Edits to a minibinder against anthranilate phosphoribosyltransferase

The target is anthranilate phosphoribosyltransferase from Dubosiella newyorkensis.

Target sequence: MLYAPNHHPAMKYAAPVRKELKIPTIFNILGPLTNPAQATTQVMGVFSKDLVETMAHVLSRLGVKRGLVVYGLDGLDEISMSDATYVCEIDQGQFHTYTIEPEQFGYERQPREALVGGNAQENAKITLDILQGKERGAKRQAVCLNAGAALYAANKVNSLLEGVRLAERQLDSFAPYNILQKMIEASYA

Starting binder sequence: SISEIIELLEKLYKIVEKRSKKDPDLKKAEPYVKEGIDYAKKSESSSSSSSSERRKNLEKAKKAFEKAYRKSENKELLGLFVALVNLALEEQ

The two are predicted to dock like this:
């Protein structure tokens, strides 16, 4: 998104490709709403398990005060709906490593096929369907897991579970949909 | 500290070394990452002599890491070396 307003030192080097699921990057819309003044918080997916802890230390050294580095054990560089996710949490220079599973949030694991998107037009429709409450299956759940992690990293809640529940409530409020509409309007100015 | 940054560079290098055995694209960059690591480690040993010599070695490490970055499509992983050595140069 060309409208990333924060000059975080690690942003150029900490934004790996996250297109395996082809779910639109709704997190870029939710991030500014949850963290407009806190450029030092972040959730970052990595492409191998052995990079998780090292990346967390690298990001902390590059200025990230609160963050989660995540690796889906099915190979995903996001929090996974299909497998457990390996996590290293950054908290003011302290590091906590743990594993999370969809079942901890009341979600059932889904086959990877249920999370596959499509071309750009299909992914845009999927995004709108999630924001409008029309898509309520695995793709919505994946969004809520990852957005919930961002909310937790931003200190909006005290646990990942509370973060996921807040993300669900945010989607149901249509606030993210309204923000997207405003961003689209601004891009035609 | 600079020694903490060099420790992180070494940990990242072990990942590059391991993955380069299975990734021919990353293998093209691996010798230049190793060169950069060698210069970064040299900057620590030269810290007892002068800050000017430490900076010279870190600049050589930076050039090696930038070359590695250009040789491979693994931009995200290789970019971390450039970011960390730039941080070391700012702190030195």
């Amino acid at each position: 998104m060309l409208y990333a307003p924060n000059h975080h030192p690690a942003m150029k080097y900490a934004a790996p490709v996250r297109k395996e699921l082809k779910i639109p990057t709704i997190f870029n819309i939710l991030g500014p709403l949850t963290n407009p003044a806190q450029a030092t918080t972040q959730v970052m997916g990595v492409f191998s398990k052995d990079l998780v802890e090292t990346m967390a230390h690298v990001l902390s050294r590059l200025g990230v005060k609160r963050g989660l580095v995540v690796y889906g054990l099915d190979g995903l560089d996001e929090i996974s709906m299909s497998d457990a996710t390996y996590v290293c949490e950054i908290d003011q220079g302290q590091f906590h490593t743990y594993t999370i599973e969809p079942e901890q949030f009341g979600y059932e694991r889904q086959p990877r096929e249920a999370l596959v998107g499509g071309n750009a037009q299909e992914n845009a429709k999927i995004t709108l369907d999630i924001l409008q409450g029309k898509e309520r299956g695995a793709k919505r759940q994946a969004v809520c897991l990852n957005a919930g992690a961002a909310l937790y990293a931003a200190n909006k809640v005290n646990s990942l579970l509370e973060g996921v529940r807040l993300a669900e409530r945010q989607l149901d409020s249509f606030a993210p949909y309204n923000i997207l509409q405003k961003m689209i309007e601004a891009s035609y100015a | 500290s600079i020694s903490e940054i060099i420790e992180l560079l070494e940990k990242l290098y072990k990942i590059v070394e391991k993955r380069s055995k299975k990734d021919p694209d990353l293998k093209k960059a691996e010798p230049y990452v190793k060169e950069g690591i060698d210069y970064a480690k040299k900057s620590e040993s030269s810290s007892s002599s002068s800050s000017s010599e430490r900076r010279k070695n870190l600049e050589k490490a930076k050039k090696a890491f930038e070359k590695a970055y250009r040789k491979s499509e693994n931009k995200e992983l290789l970019g971390l070396f450039v970011a960390l050595v730039n941080l070391a140069l700012e702190e030195q």

Every structure and every effect on binding described here comes from computation, not from an experiment.

The first variant carries Y32->F in the binder's second helix, where the tyrosine has no steady contact with the target. The edit is predicted to make binding stronger, and it enters the baseline, the best design so far. F32 has no steady contact either. The binder shifts on the target, but the contacts do not explain why losing a hydroxyl helps.

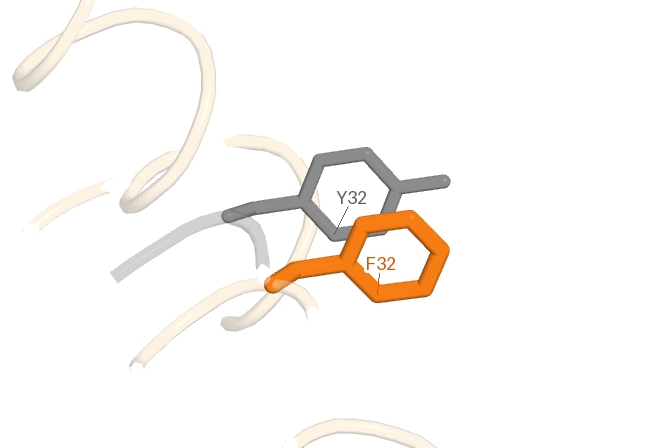
Y32->F, with the old side chain in gray and the new one in orange; target residues, blue in these close-ups, are too distant to appear. These views use one predicted model apiece and draw its polar contacts as dashes; the text follows the consensus of the predictions, so the two can differ.

E4->R reverses a charge in the first helix, where the binder's E4 forms a salt bridge with the target's R61. Compared with the baseline, this binder shows a large loss of predicted affinity. The model cannot place it reliably on the target, probably because an attraction to R61 has become a repulsion between two arginines.

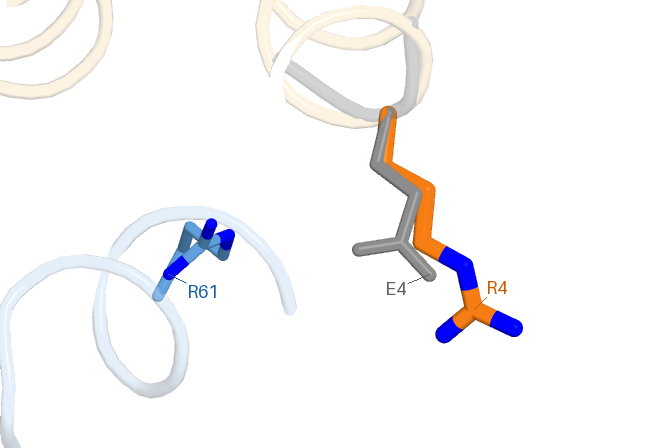
E4->R beside target R61, overlaid on the earlier pose.

A83->D puts an acid in the fourth helix, in place of an alanine that rests against the target's L62. With this edit, the complex is expected to be about as stable as before, so the baseline keeps A83. The aspartate still touches L62, forms a salt bridge with target K12, and both hydrogen-bonds to and packs against target Y13. These new partners may only just repay the cost of drawing a charge out of water.

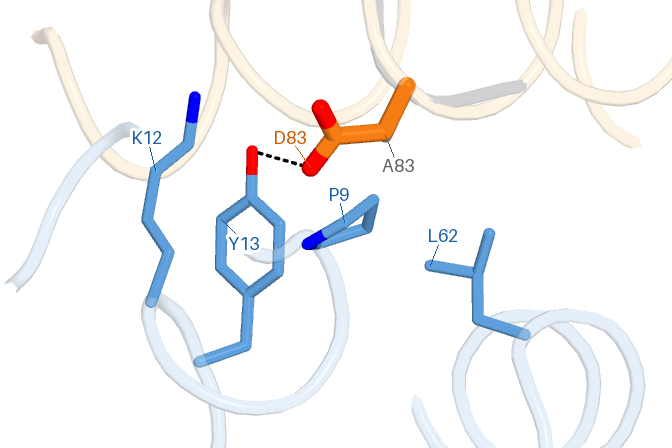
A83->D with target P9, K12, Y13 and L62, the old binder overlaid on the new pose.

L84->I alters the next binder residue, which packs against V58 and L62 on a target helix. The variant is predicted to bind far less strongly than the baseline. No dependable pose emerges. Isoleucine is as hydrophobic as leucine but branches closer to the backbone, which suggests that this patch is sensitive to shape.

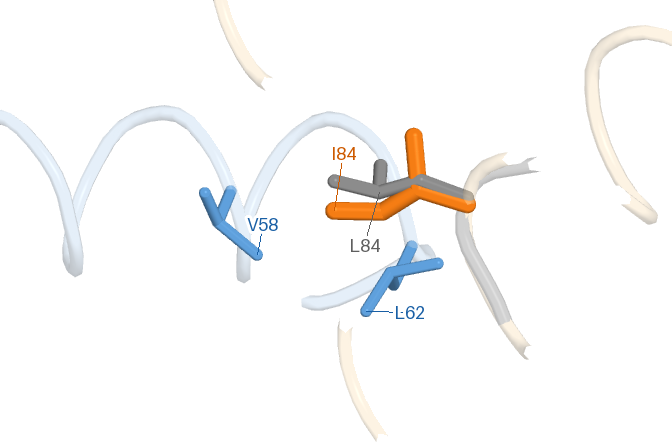
L84->I with target V58 and L62, overlaid on the earlier pose.

L84->K replaces the same leucine, on target V58 and L62, with a long, charged side chain. Relative to the baseline, the edit is predicted to be detrimental to binding. The binder adopts a different pose, in which K84 touches L62 but not V58. Lysine's flexible carbon chain may supply some of the packing, but neither replacement seems to fit both residues as leucine does.

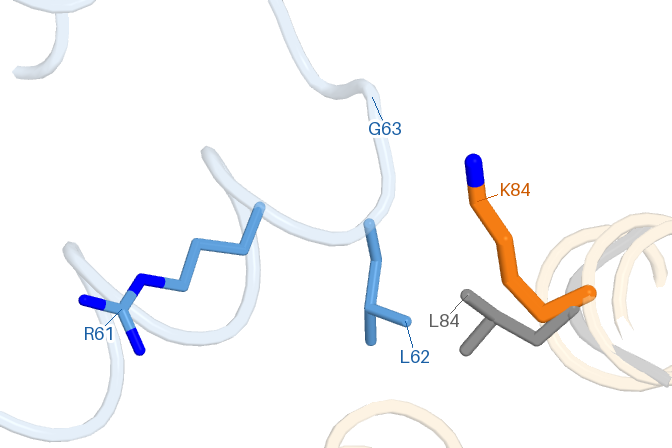
L84->K with target R61, L62 and G63, the old binder overlaid on the new pose.

E4->D shortens by one carbon the binder acid that pairs with target R61. The edit makes predicted binding stronger and joins F32 in the baseline. In a shifted pose, D4 keeps the salt bridge and also packs against R61. The shorter side chain probably allows a snugger fit while preserving the negative charge that the arginine variant lacks.

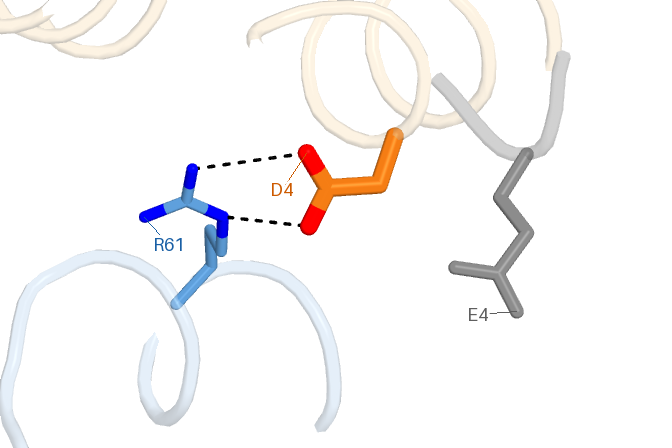
E4->D beside target R61.

L80->Q puts an amide in the binder's fourth helix, where the leucine lies against target Y13 and M55. Compared with the baseline, the binder carrying it shows a steep drop in computed affinity. Its placement on the target becomes uncertain. An amide needs hydrogen-bond partners, and the largely nonpolar surface around M55 probably offers too few.

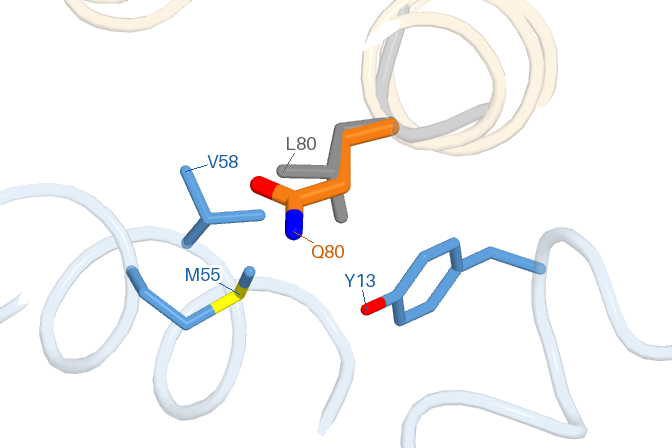
L80->Q with target Y13, M55 and V58, overlaid on the earlier pose.

L87->F enlarges a fourth-helix residue that packs against the target's R61. If the binder acquires this edit, the complex is predicted to be much less stable. The model finds no convincing arrangement of the two proteins. Aromatic rings can stack on arginine, but this one may be too bulky or rigid for the space that leucine fills.

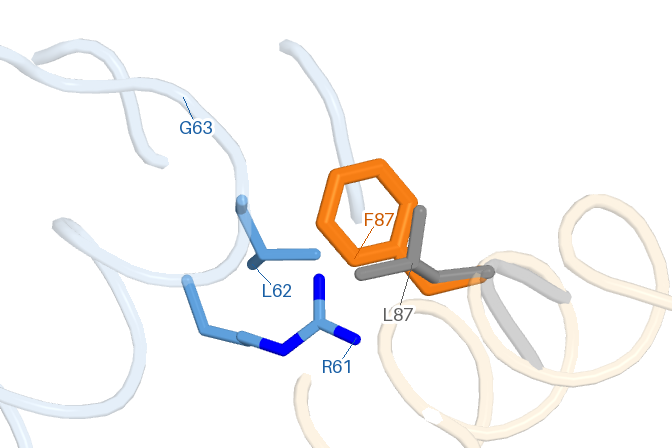
L87->F with target R61, L62 and G63, overlaid on the earlier pose.

E76->T and L80->I arrive together in the fourth helix. The binder's E76 only grazes target Y13 and R18, while its L80 packs against Y13 and M55. The variant is predicted to bind more strongly than the baseline, and both edits are carried forward. T76 brushes M44 on a target strand, and I80 keeps M55 while giving up Y13. As the pose shifts, binder L77 gains a contact with the target's loop residue F47, and binder I15 loses one with target T54. Isoleucine, unlike glutamine, keeps position 80 nonpolar, and the new seating may suit the helix better, but neither edit can be credited alone.

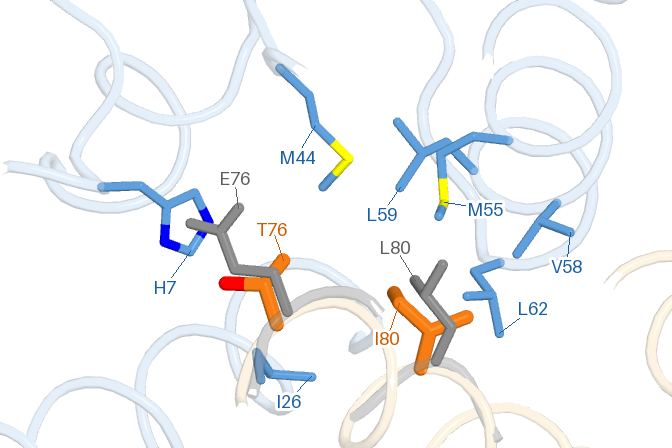
E76->T and L80->I among target residues including M44, M55, V58 and L62, the old binder overlaid on the new pose.

L87->N puts a smaller, polar residue in place of the binder leucine lying against target R61. Relative to the baseline, the edit is predicted to be highly detrimental to binding. N87 touches R61 and hydrogen-bonds to it, but the pose shifts: binder D4 loses both its salt bridge and its packing with R61, and binder L12 leaves target V58. The new hydrogen bond seems a poor trade. Taken with phenylalanine, this suggests that position 87 needs both leucine's size and its nonpolar character.

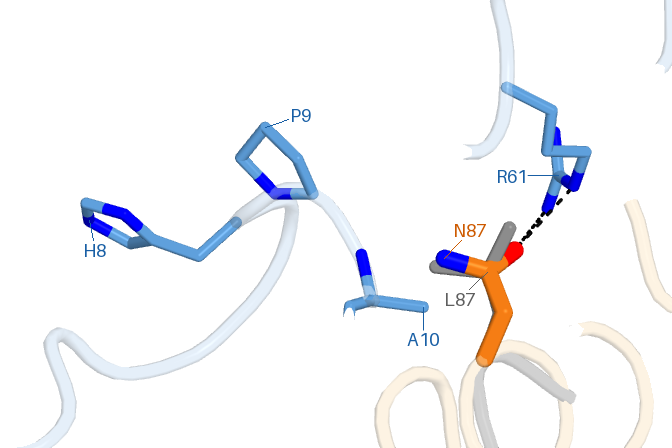
L87->N with target H8, P9, A10 and R61, the old binder overlaid on the new pose.

L8->N and A83->S make two binder positions polar. L8, in the first helix, spans target H57, V58 and R61, while A83 touches L62. The pair is predicted to make binding weaker. N8 keeps V58 and hydrogen-bonds to R61 but no longer reaches H57, and S83 stays on L62. In the shifted pose, binder T76 settles against target M44, while binder D4 and I5 both lose R61. Thinner nonpolar packing around that arginine is a plausible cause, though the effects of the two edits cannot be separated.

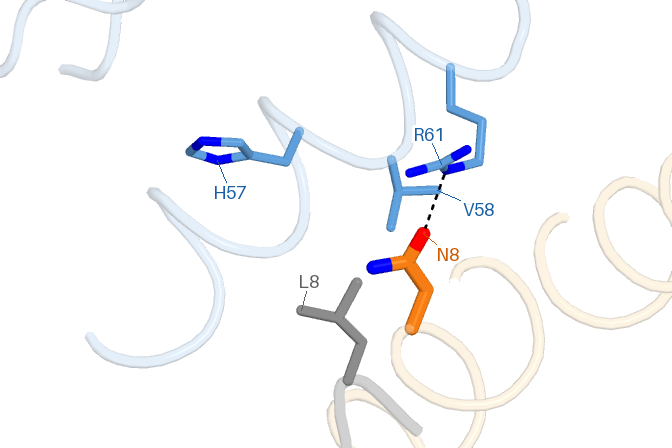
L8->N with target H57, V58 and R61.

Y69->H changes a residue in the binder's third helix that has no lasting contact with the target. Compared with the baseline, this binder shows essentially no change in predicted affinity, and Y69 stays. The pose moves, but H69 makes no lasting contact either, which may be why the swap matters little.

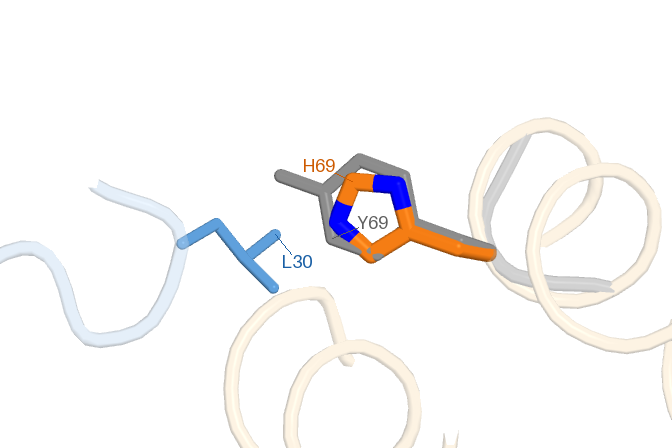
Y69->H with target L30, the old binder overlaid on the new pose.

D4->E and E91->M change two binder acids that form salt bridges with target R61: D4, which also packs against it, and E91 in the fourth helix. With both edits, the complex is expected to be far less stable. E4 retains the salt bridge without the packing, M91 hardly reaches R61, and binder I5 loses its contact with R61 as the pose shifts. Undoing the earlier E4->D probably contributes, as may the loss of the second salt bridge, but their shares are unknown.

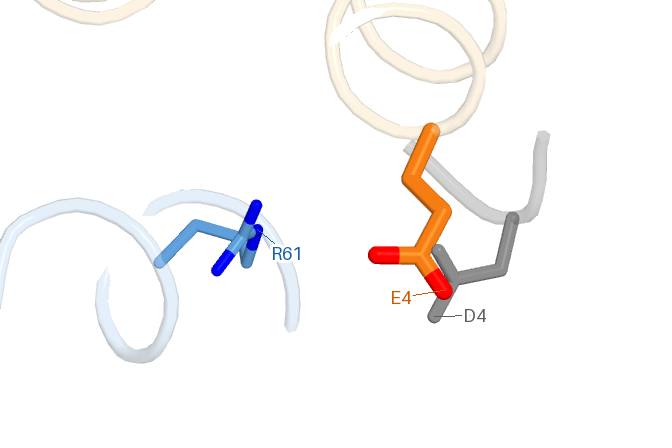
D4->E beside target R61.

V82->P places a proline in the binder's fourth helix, at a position without steady target contact. The variant is predicted to bind much less strongly than the baseline. P82 also lacks steady contact, yet the pose shifts and binder D4 loses its hold on target R61. Proline cannot donate a backbone hydrogen bond, so it probably distorts the helix that presents I80, L84 and L87 to the target.

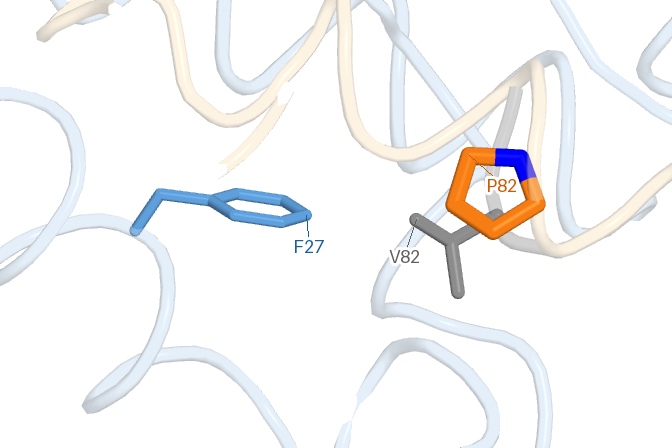
V82->P with target F27.

A83->D returns on the present baseline, where the binder's alanine still rests against target L62. This time the edit is predicted to be strongly detrimental to binding. D83 touches L62 but finds neither K12 nor Y13, its earlier target partners. The pose shifts, separating binder D4 from target R61 and binder I15 from target D50. The charge now appears to sit uncompensated against a nonpolar surface. An edit's effect can thus depend on the edits accepted before it.

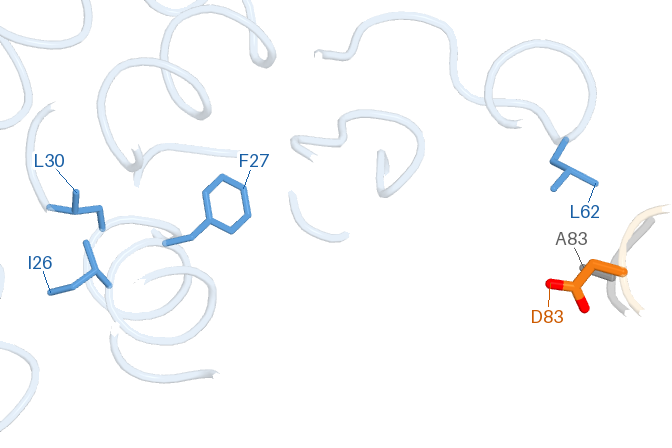
A83->D with target I26, F27, L30 and L62.

L12->A and I15->M alter the binder's first helix, where L12 packs against target T54 and V58, and I15 against D50 and L51. Together they make predicted binding far weaker. The resulting pose is too uncertain to interpret. Alanine may leave a gap over V58, and flexible methionine may fit less firmly than isoleucine, but neither edit is tested alone.

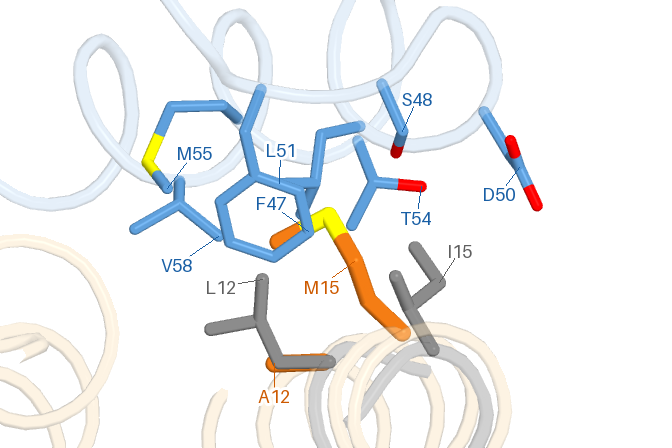
L12->A and I15->M with target residues including D50, L51, T54 and V58, overlaid on the earlier pose.

S1->R and E91->W change residues near the two ends of the binder. S1 only skims target R61, whereas E91 forms a salt bridge with it. Compared with the baseline, this binder shows a large loss of modelled affinity. No reliable pose is found. The pair adds a positive charge near R61 and replaces a negative one with a bulky ring, and either change could be responsible.

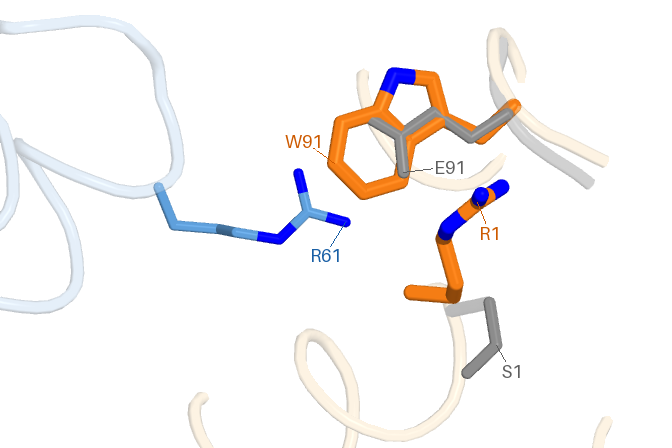
S1->R and E91->W with target R61, overlaid on the earlier pose.

The best design overall carries E4->D, Y32->F, E76->T and L80->I. It is predicted to bind far better than the starting binder, and its interface is modelled with confidence.

Final binder sequence: SISDIIELLEKLYKIVEKRSKKDPDLKKAEPFVKEGIDYAKKSESSSSSSSSERRKNLEKAKKAFEKAYRKSENKTLLGIFVALVNLALEEQ

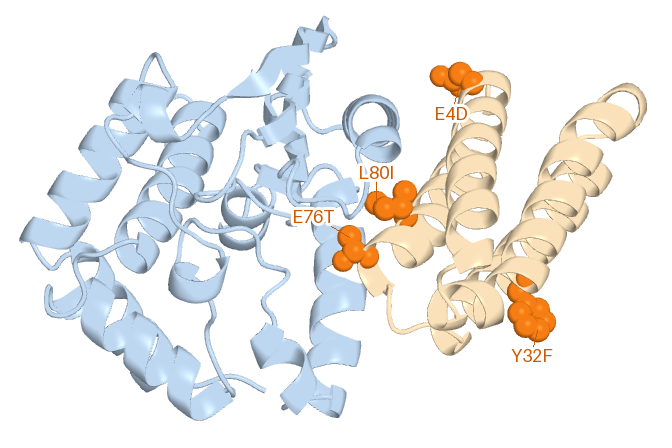
The final complex, with the target in pale blue, the binder in pale orange and the side chains that differ from the start as orange spheres.

The predictions favor a binder whose first and fourth helices cover the target's helical surface from D50 to L62. Target R61 is the focus. It pairs with acids at binder positions 4 and 91, with aspartate preferred at 4, and is flanked by the binder's nonpolar I5, L8 and L87. The neighboring surface takes aliphatic binder side chains: L8 on H57 and V58, L12 on T54 and V58, I80 on M55, L84 on V58 and L62, and the small A83 on L62. Leucine is preferred over every alternative tried at 84 and 87. At the far end, binder I15 covers target D50 and L51, binder K18 pairs with D50, and binder R19, L26 and L77 gather around target F47, although of these only I15 is ever edited.

The predictions disfavor positive charge facing R61, polar replacements for the interface leucines, an unpartnered acid at 83 and proline within the fourth helix. A new hydrogen bond to R61 does not appear to be worth losing the salt bridge and packing already around it.